# Designing a minibinder against a Nonomuraea anti-anti-sigma factor

Target sequence: MNTERANPDLYMDHFQLSEQAMNGAAKVTVSGEIDLAALLPLQELLFGTMNGPSSTTEVDLGNVSFMDASGITALIRADDKARDVGGRLHLSHVPERVFRLLKIFDLDHRFSILA

Starting binder: DDDDDEEISEEALDIFEDLVDREVDRLAKITGNPKKSKKDRKKIILKEVLEAAKDSKKLKKIAEKLLEEVESQ

Predicted structure:
Amino acid sequence: MNTERANPDLYMDHFQLSEQAMNGAAKVTVSGEIDLAALLPLQELLFGTMNGPSSTTEVDLGNVSFMDASGITALIRADDKARDVGGRLHLSHVPERVFRLLKIFDLDHRFSILA
Amino acid sequence: DDDDDEEISEEALDIFEDLVDREVDRLAKITGNPKKSKKDRKKIILKEVLEAAKDSKKLKKIAEKLLEEVESQ
Repeated sequence: MNTERANPDLYMDHFQLSEQAMNGAAKVTVSGEIDLAALLPLQELLFGTMNGPSSTTEVDLGNVSFMDASGITALIRADDKARDVGGRLHLSHVPERVFRLLKIFDLDHRFSILA
Repeated sequence: DDDDDEEISEEALDIFEDLVDREVDRLAKITGNPKKSKKDRKKIILKEVLEAAKDSKKLKKIAEKLLEEVESQ
């Protein structure tokens, strides 16, 4: 399978981002290893879902194999952006190793984490 | 809180530094800017973390310490 490379950082074999948006709510699915190459694409994708006070963005981390420091940065910025516009950001299907990282850095209570 | 400085374990620092170093090594393998050193990539990542973590005291202190170490090299 030839994965098209519109941007070397966006279409690395090791991560994939997708979005399903509906009526002020969005679900962003994040897969693979999330590093600096994913920072701007993920940040821009998440910011694009945050269009005002009724916006709700769910970030599905169920297929994340590894979350780098840049991935954590993107999530923090997205959470700040959601608060700035009066919207909501939720993390879902957070893998144990990602949750453990969040907890080590006292970020687990900052995010709304769905069961 | 002020006690957080005394409670930042070597383990938490090592875990985060390994996280950053592993990210830098992965980026060095892909065709990024060949003139950008691993040290420069590490500084970029840490600065991004530090800016984002301004309201997350533990992560902020970890990023500050690691960035100071990189800049002193």

All structures and outcomes here are computed predictions, not measurements.

## Helix 1 and the loop at binder position 56

What does I15T+R26L+L27A+S56F do to the starting design?

Result: It is predicted to weaken binding, so the start remains the current lead. Leu26 meets target Asp35 and Leu36 but gives up arginine's salt bridges to Glu33 and Asp68, while Ala27 hardly reaches target Leu36. These losses may outweigh Phe56's new packing against target Ile76, Leu107 and Arg110.

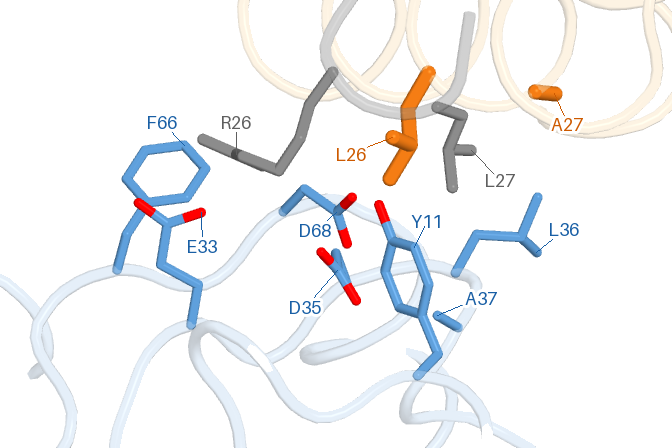
R26L+L27A near target Glu33, Asp35, Leu36 and Asp68, with old side chains gray, new ones orange and target residues blue. In every panel, a dashed line is a polar contact in that particular model; a bond that most other predictions lack is treated as absent in the text.

How does V24A fare?

Result: It is computed to be favorable and becomes the current lead. Neither side chain makes lasting contact with the target, and binder Lys58 loses its packing against target Ile104, so the contacts do not explain the gain.

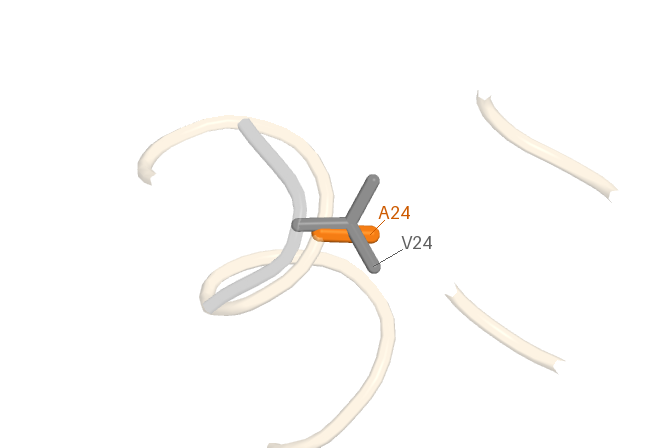
V24A, with no target residue near enough to draw.

What follows from D5G+E23A+S56D?

Result: Predicted binding strengthens, and all three edits are kept. Glu23 made hydrogen bonds to the target but sat near its similarly charged Asp68; Ala23 simply rests against that residue. In the loop, Asp56 turns serine's hydrogen bond with target Arg110 into a salt bridge and also meets Leu107. Better charge matching at either site is a plausible cause, as Gly5 stays off the interface.

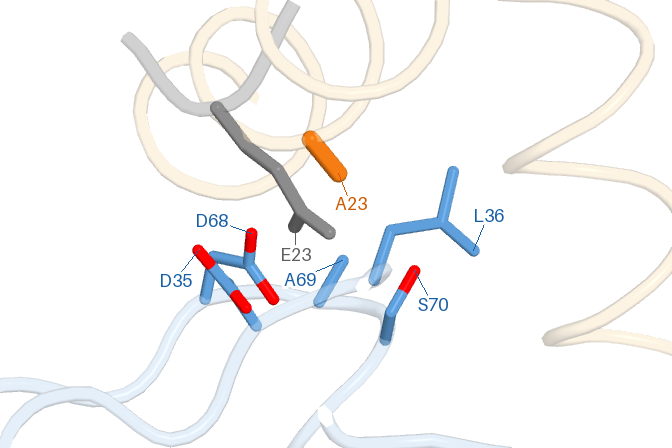
E23A beside target Asp35, Asp68 and Ser70.

## Helices 1 and 2, from target Leu36 to Arg77

What happens with A52L?

Result: This variant is predicted to bind much worse and is dropped. Ala52, in helix 2, grazes target Thr73, Ile76, Arg77 and Asp80. With leucine there, the binder cannot be placed reliably, suggesting too little room for a bulky side chain against this target helix.

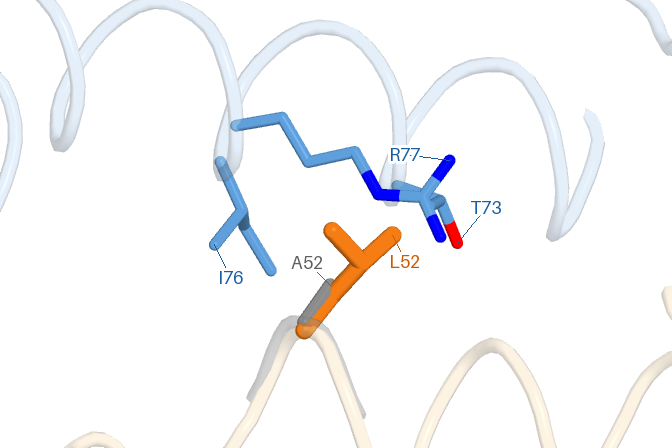
A52L laid onto the earlier design's pose, near target Thr73, Ile76 and Arg77.

How does L19D+R26Q+I30V+D56E compare?

Result: It is computed to be strongly unfavorable, and the current lead stands. No dependable complex emerges. Binder Leu19 had nestled among target Phe66, Ala69, Leu101 and Phe105, next to Asp68. Burying a negative charge there is probably costly, although the other edits may contribute.

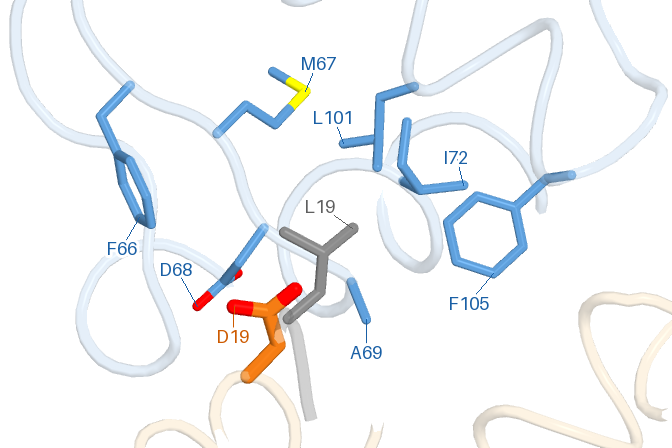
L19D among target Phe66, Asp68, Ala69 and Phe105.

What is the effect of I30L+D40E+E48D?

Result: Predicted binding is about the same, and the edits are not kept. Leu30 preserves isoleucine's contacts with target Leu36 and Ala37, Asp48 retains the salt bridge to target Arg77, and binder position 40 remains outside the interface.

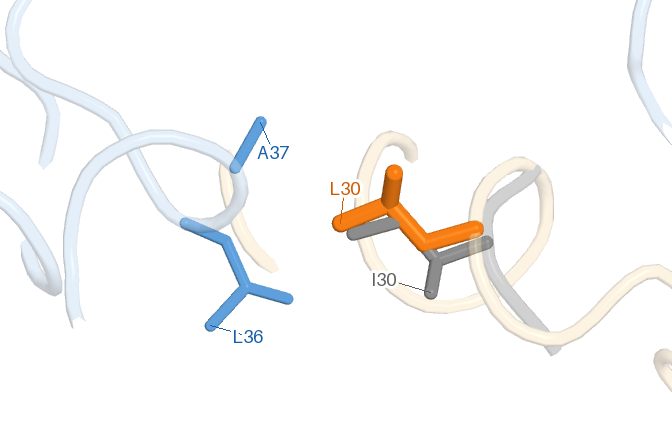
I30L near target Leu36 and Ala37, with the old binder laid onto the new pose.

And K36M+E48D+E51D+E68K?

Result: This set is predicted to strengthen binding and becomes the current lead. Both shortened acids in helix 2 still pair with target Arg77, and Asp48 adds a backbone hydrogen bond to it. Binder Ala52 gains contact with target Thr73, so the helices may fit more snugly. Met36 and Lys68 have no lasting target partners, but no edit's contribution is isolated.

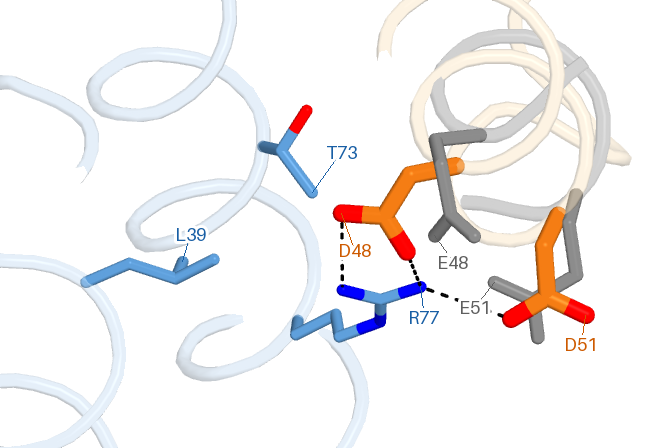
E48D+E51D near target Leu39, Thr73 and Arg77.

What does V20A+D48Q+D51E do?

Result: Binding is predicted to be much worse, so the variant is set aside. Its placement is uncertain. Gln48 lacks the charge that paired with target Arg77, Glu51 lengthens the neighboring acid, and Ala20 trims a valine that only brushed target Ala69. Lost charge pairing or altered packing within the binder could be responsible.

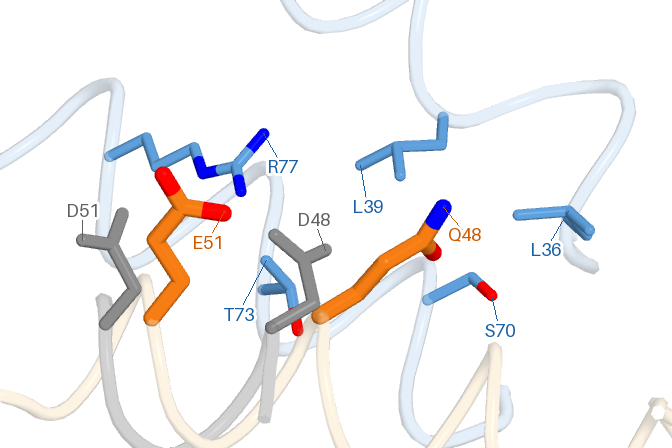
D48Q+D51E near target Thr73 and Arg77.

## Helix 1 along target Asp35, Phe66 and Ala69

How does R22I+R26N+L27H+K29M fare?

Result: It is computed to be unfavorable and is not adopted. Asn26 hydrogen-bonds to target Asp68 but forfeits arginine's salt bridge with Asp35 and its packing against Leu36 and Ala37. Ile22 and His27 hold on to target Phe66 and Leu36, respectively, and Met29 reaches target Met12, apparently without making up the loss.

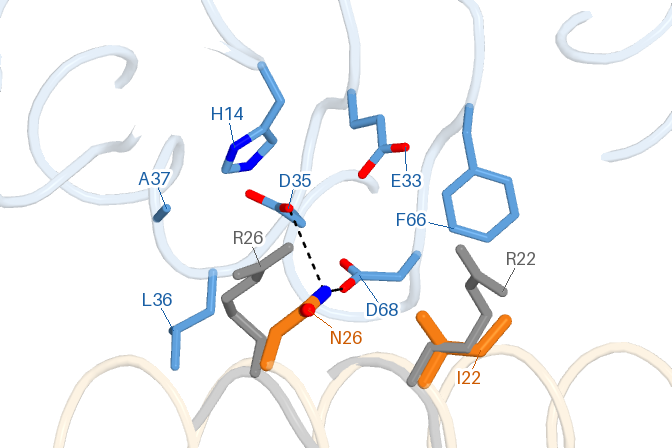
R22I+R26N near target Asp35, Phe66 and Asp68.

What comes of L19Y+R26N+K29Y?

Result: Predicted binding weakens sharply, leaving the current lead in place. Tyr19 reaches target Met67 and Leu101 but loses leucine's contact with Phe105 and its backbone hydrogen bond to Ala69. The larger ring may displace helix 1. Asn26 also gives up the salt bridge to target Asp35, so tyrosine may be only part of the cause.

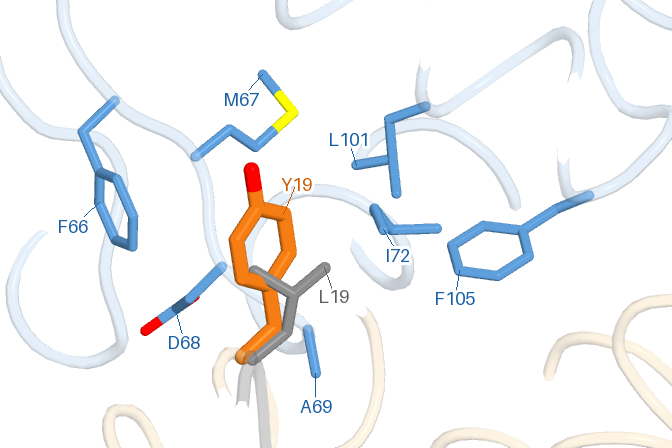
L19Y among target Phe66, Met67, Ala69, Leu101 and Phe105.

What about A23V+R26K+A52G+K58R?

Result: The variant is predicted to bind far worse and is discarded. With no trustworthy pose, explanations are tentative. Branched Val23 may crowd target Asp68, while Gly52 removes the methyl group facing target Thr73 and Arg77 and may loosen helix 2. The other two edits preserve charge but change shape.

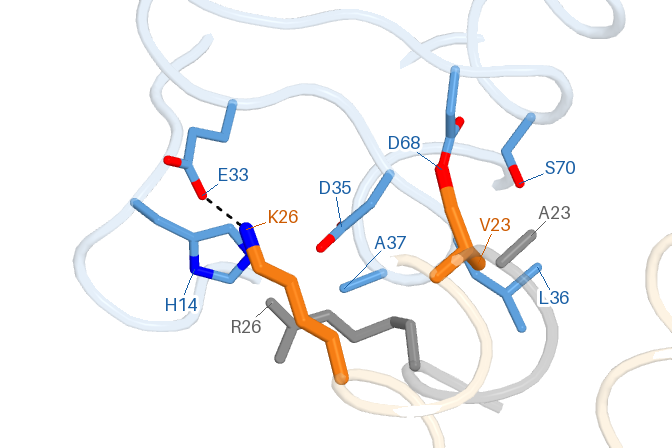
A23V+R26K near target Asp35, Leu36 and Asp68.

How does F16Y compare?

Result: It is predicted to weaken binding, so Phe16 stays. Both rings lie against target Ala69 and Phe105, though binder Ala52 loses target Thr73 amid other small shifts. The added hydroxyl may be poorly suited to these nonpolar surroundings.

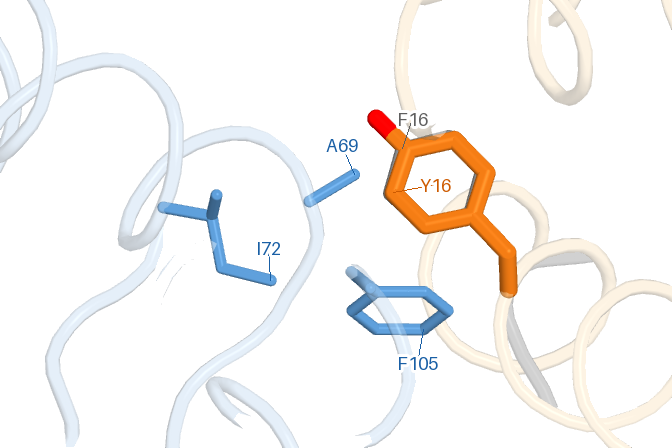
F16Y beside target Ala69, Ile72 and Phe105.

## Around target Arg77, Phe105 and Arg110

What follows from I30L+K35G+D48E+D56V?

Result: The combination is computed to be highly unfavorable and is dropped. Val56 still touches target Leu107 but cannot form aspartate's salt bridge with Arg110. Glu48 keeps its charge pairing with target Arg77 but loses the backbone hydrogen bond. Since Leu30 retains the old contacts, these polar losses are likelier causes, though Gly35 could affect its own loop.

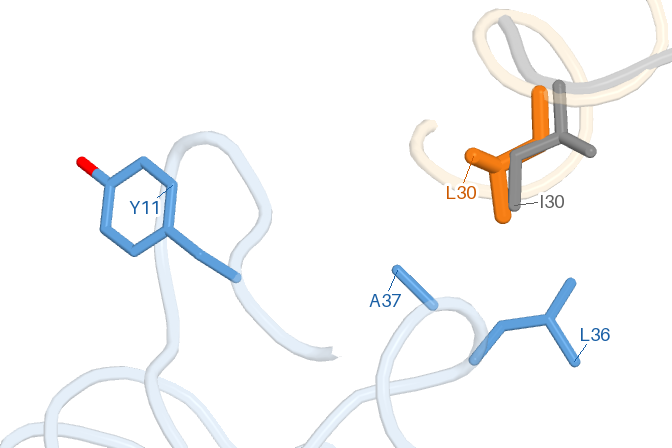
I30L near target Tyr11, Leu36 and Ala37.

What does D51S+A52S+D56N do?

Result: It is predicted to weaken binding greatly, and nothing is carried forward. Ser51 loses the salt bridge to target Arg77, and Asn56 the one to target Arg110. Ser52 hydrogen-bonds to target Arg77, but neutral polar groups seem a poor substitute for acids opposite these arginines.

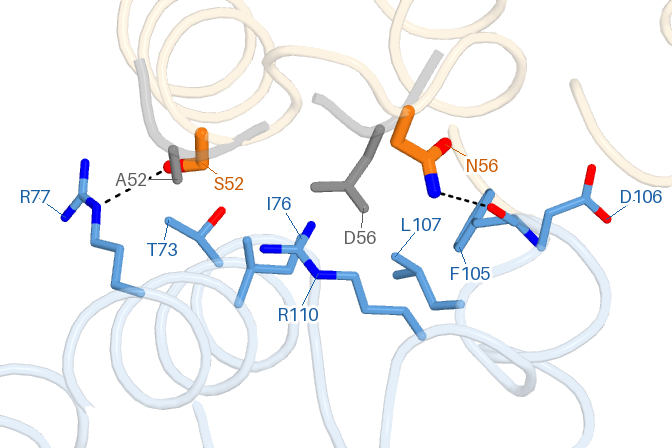
A52S+D56N near target Thr73, Arg77, Leu107 and Arg110.

What happens with A52Q+A53P+L59M?

Result: Predicted binding is far worse, and the current lead holds. No reliable arrangement is found. Gln52 may crowd the target helix, as proposed for leucine, and Pro53 may distort the binder's loop. Met59 also replaces a leucine that lay against target Phe105 and Leu107.

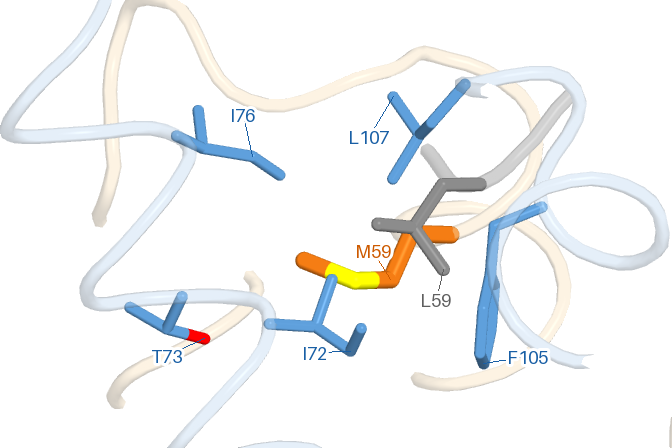
L59M near target Ile76, Phe105 and Leu107.

How does V20E+D48T+D51N+I62A fare?

Result: It is computed to be very unfavorable and is not kept. Both salt bridges to target Arg77 disappear, with Asn51 offering only a hydrogen bond. Binder Leu19 also loses its backbone bond to target Ala69, while the smaller Ala62 still meets target Phe105. Removing the acids probably contributes, though Glu20 might also unsettle helix 1.

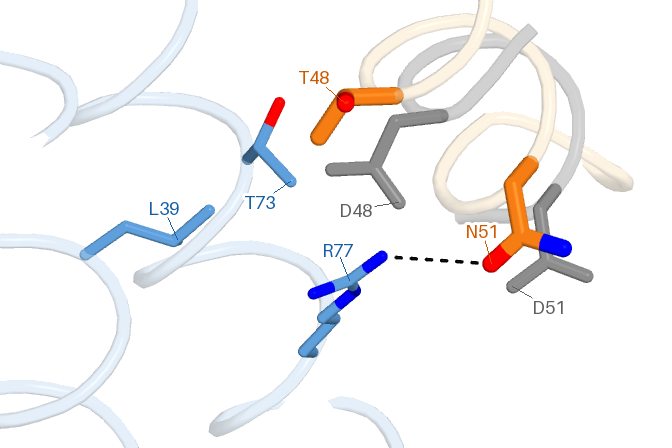
D48T+D51N near target Leu39, Thr73 and Arg77.

## The patch at target Leu36 and Ala37

What is the effect of L13F+D25E+I30L?

Result: Predicted binding is essentially unchanged, so the current lead is retained. Binder positions 13 and 25 have no lasting target contact before or after. Leu30 again covers target Leu36 and Ala37, suggesting that either leucine or isoleucine suits this patch.

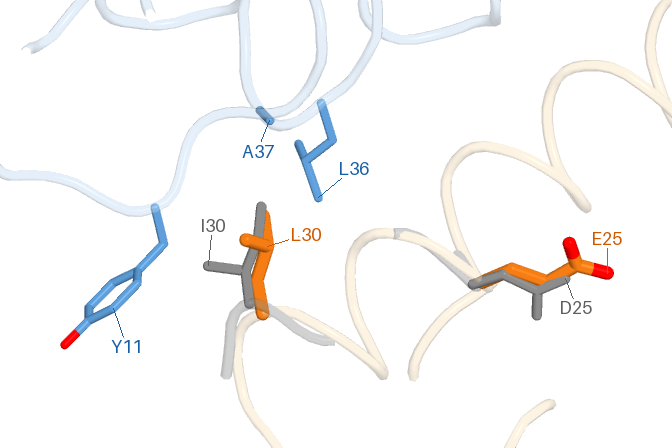
D25E+I30L with target Tyr11, Leu36 and Ala37.

And R26V+L27I+I30E+D56F?

Result: This variant is predicted to bind worse and is set aside. Val26 and Phe56 remain against the target but lose the salt bridges to its Asp35 and Arg110, and Glu30 no longer reaches target Leu36. Nonpolar contact apparently does not replace those charge pairs.

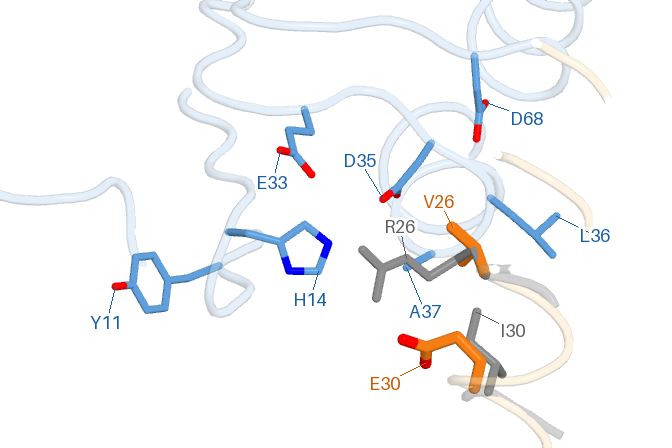
R26V+I30E near target Asp35, Leu36 and Ala37.

## The whole interface

The best design carries D5G+E23A+V24A+K36M+E48D+E51D+S56D+E68K. It is predicted to bind far better than the start, with a confidently modelled interface.

Final binder: DDDDGEEISEEALDIFEDLVDRAADRLAKITGNPKMSKKDRKKIILKDVLDAAKDDKKLKKIAEKLLKEVESQ

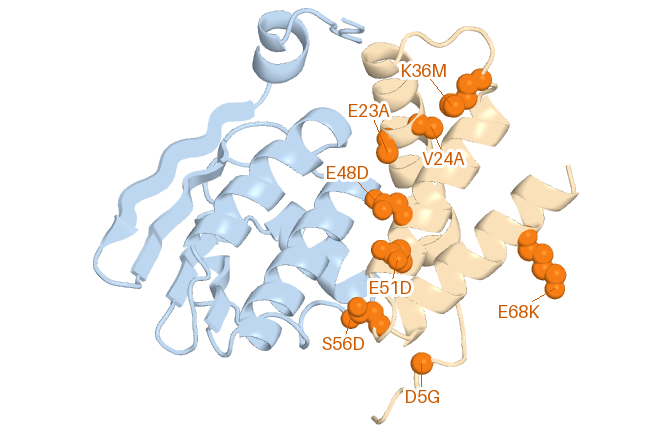
The final complex, with the target pale blue, the binder pale orange and side chains that differ from the start as orange spheres.

The predictions favor a nonpolar center. Binder Ile15, Phe16, Leu19, Leu59 and Ile62 gather around target Phe105, and Leu19 also makes a backbone hydrogen bond to target Ala69. Binder Leu27, Ile30 and Ile45 cover target Leu36, with leucine apparently tolerated at position 30.

Around that center, they favor complementary charges: binder Arg26 opposite target Asp35, binder Asp48 and Asp51 opposite target Arg77, and binder Asp56 opposite target Arg110. Small alanines suit binder positions 23 and 52, and alanine is also favored at 24 for reasons the contacts do not reveal.

Single edits argue against leucine at binder position 52 and tyrosine at 16. Combined edits suggest, less directly, avoiding an acid at 23, aspartate or tyrosine at 19, replacement of Arg26, and neutral residues in place of the acids facing the target's arginines.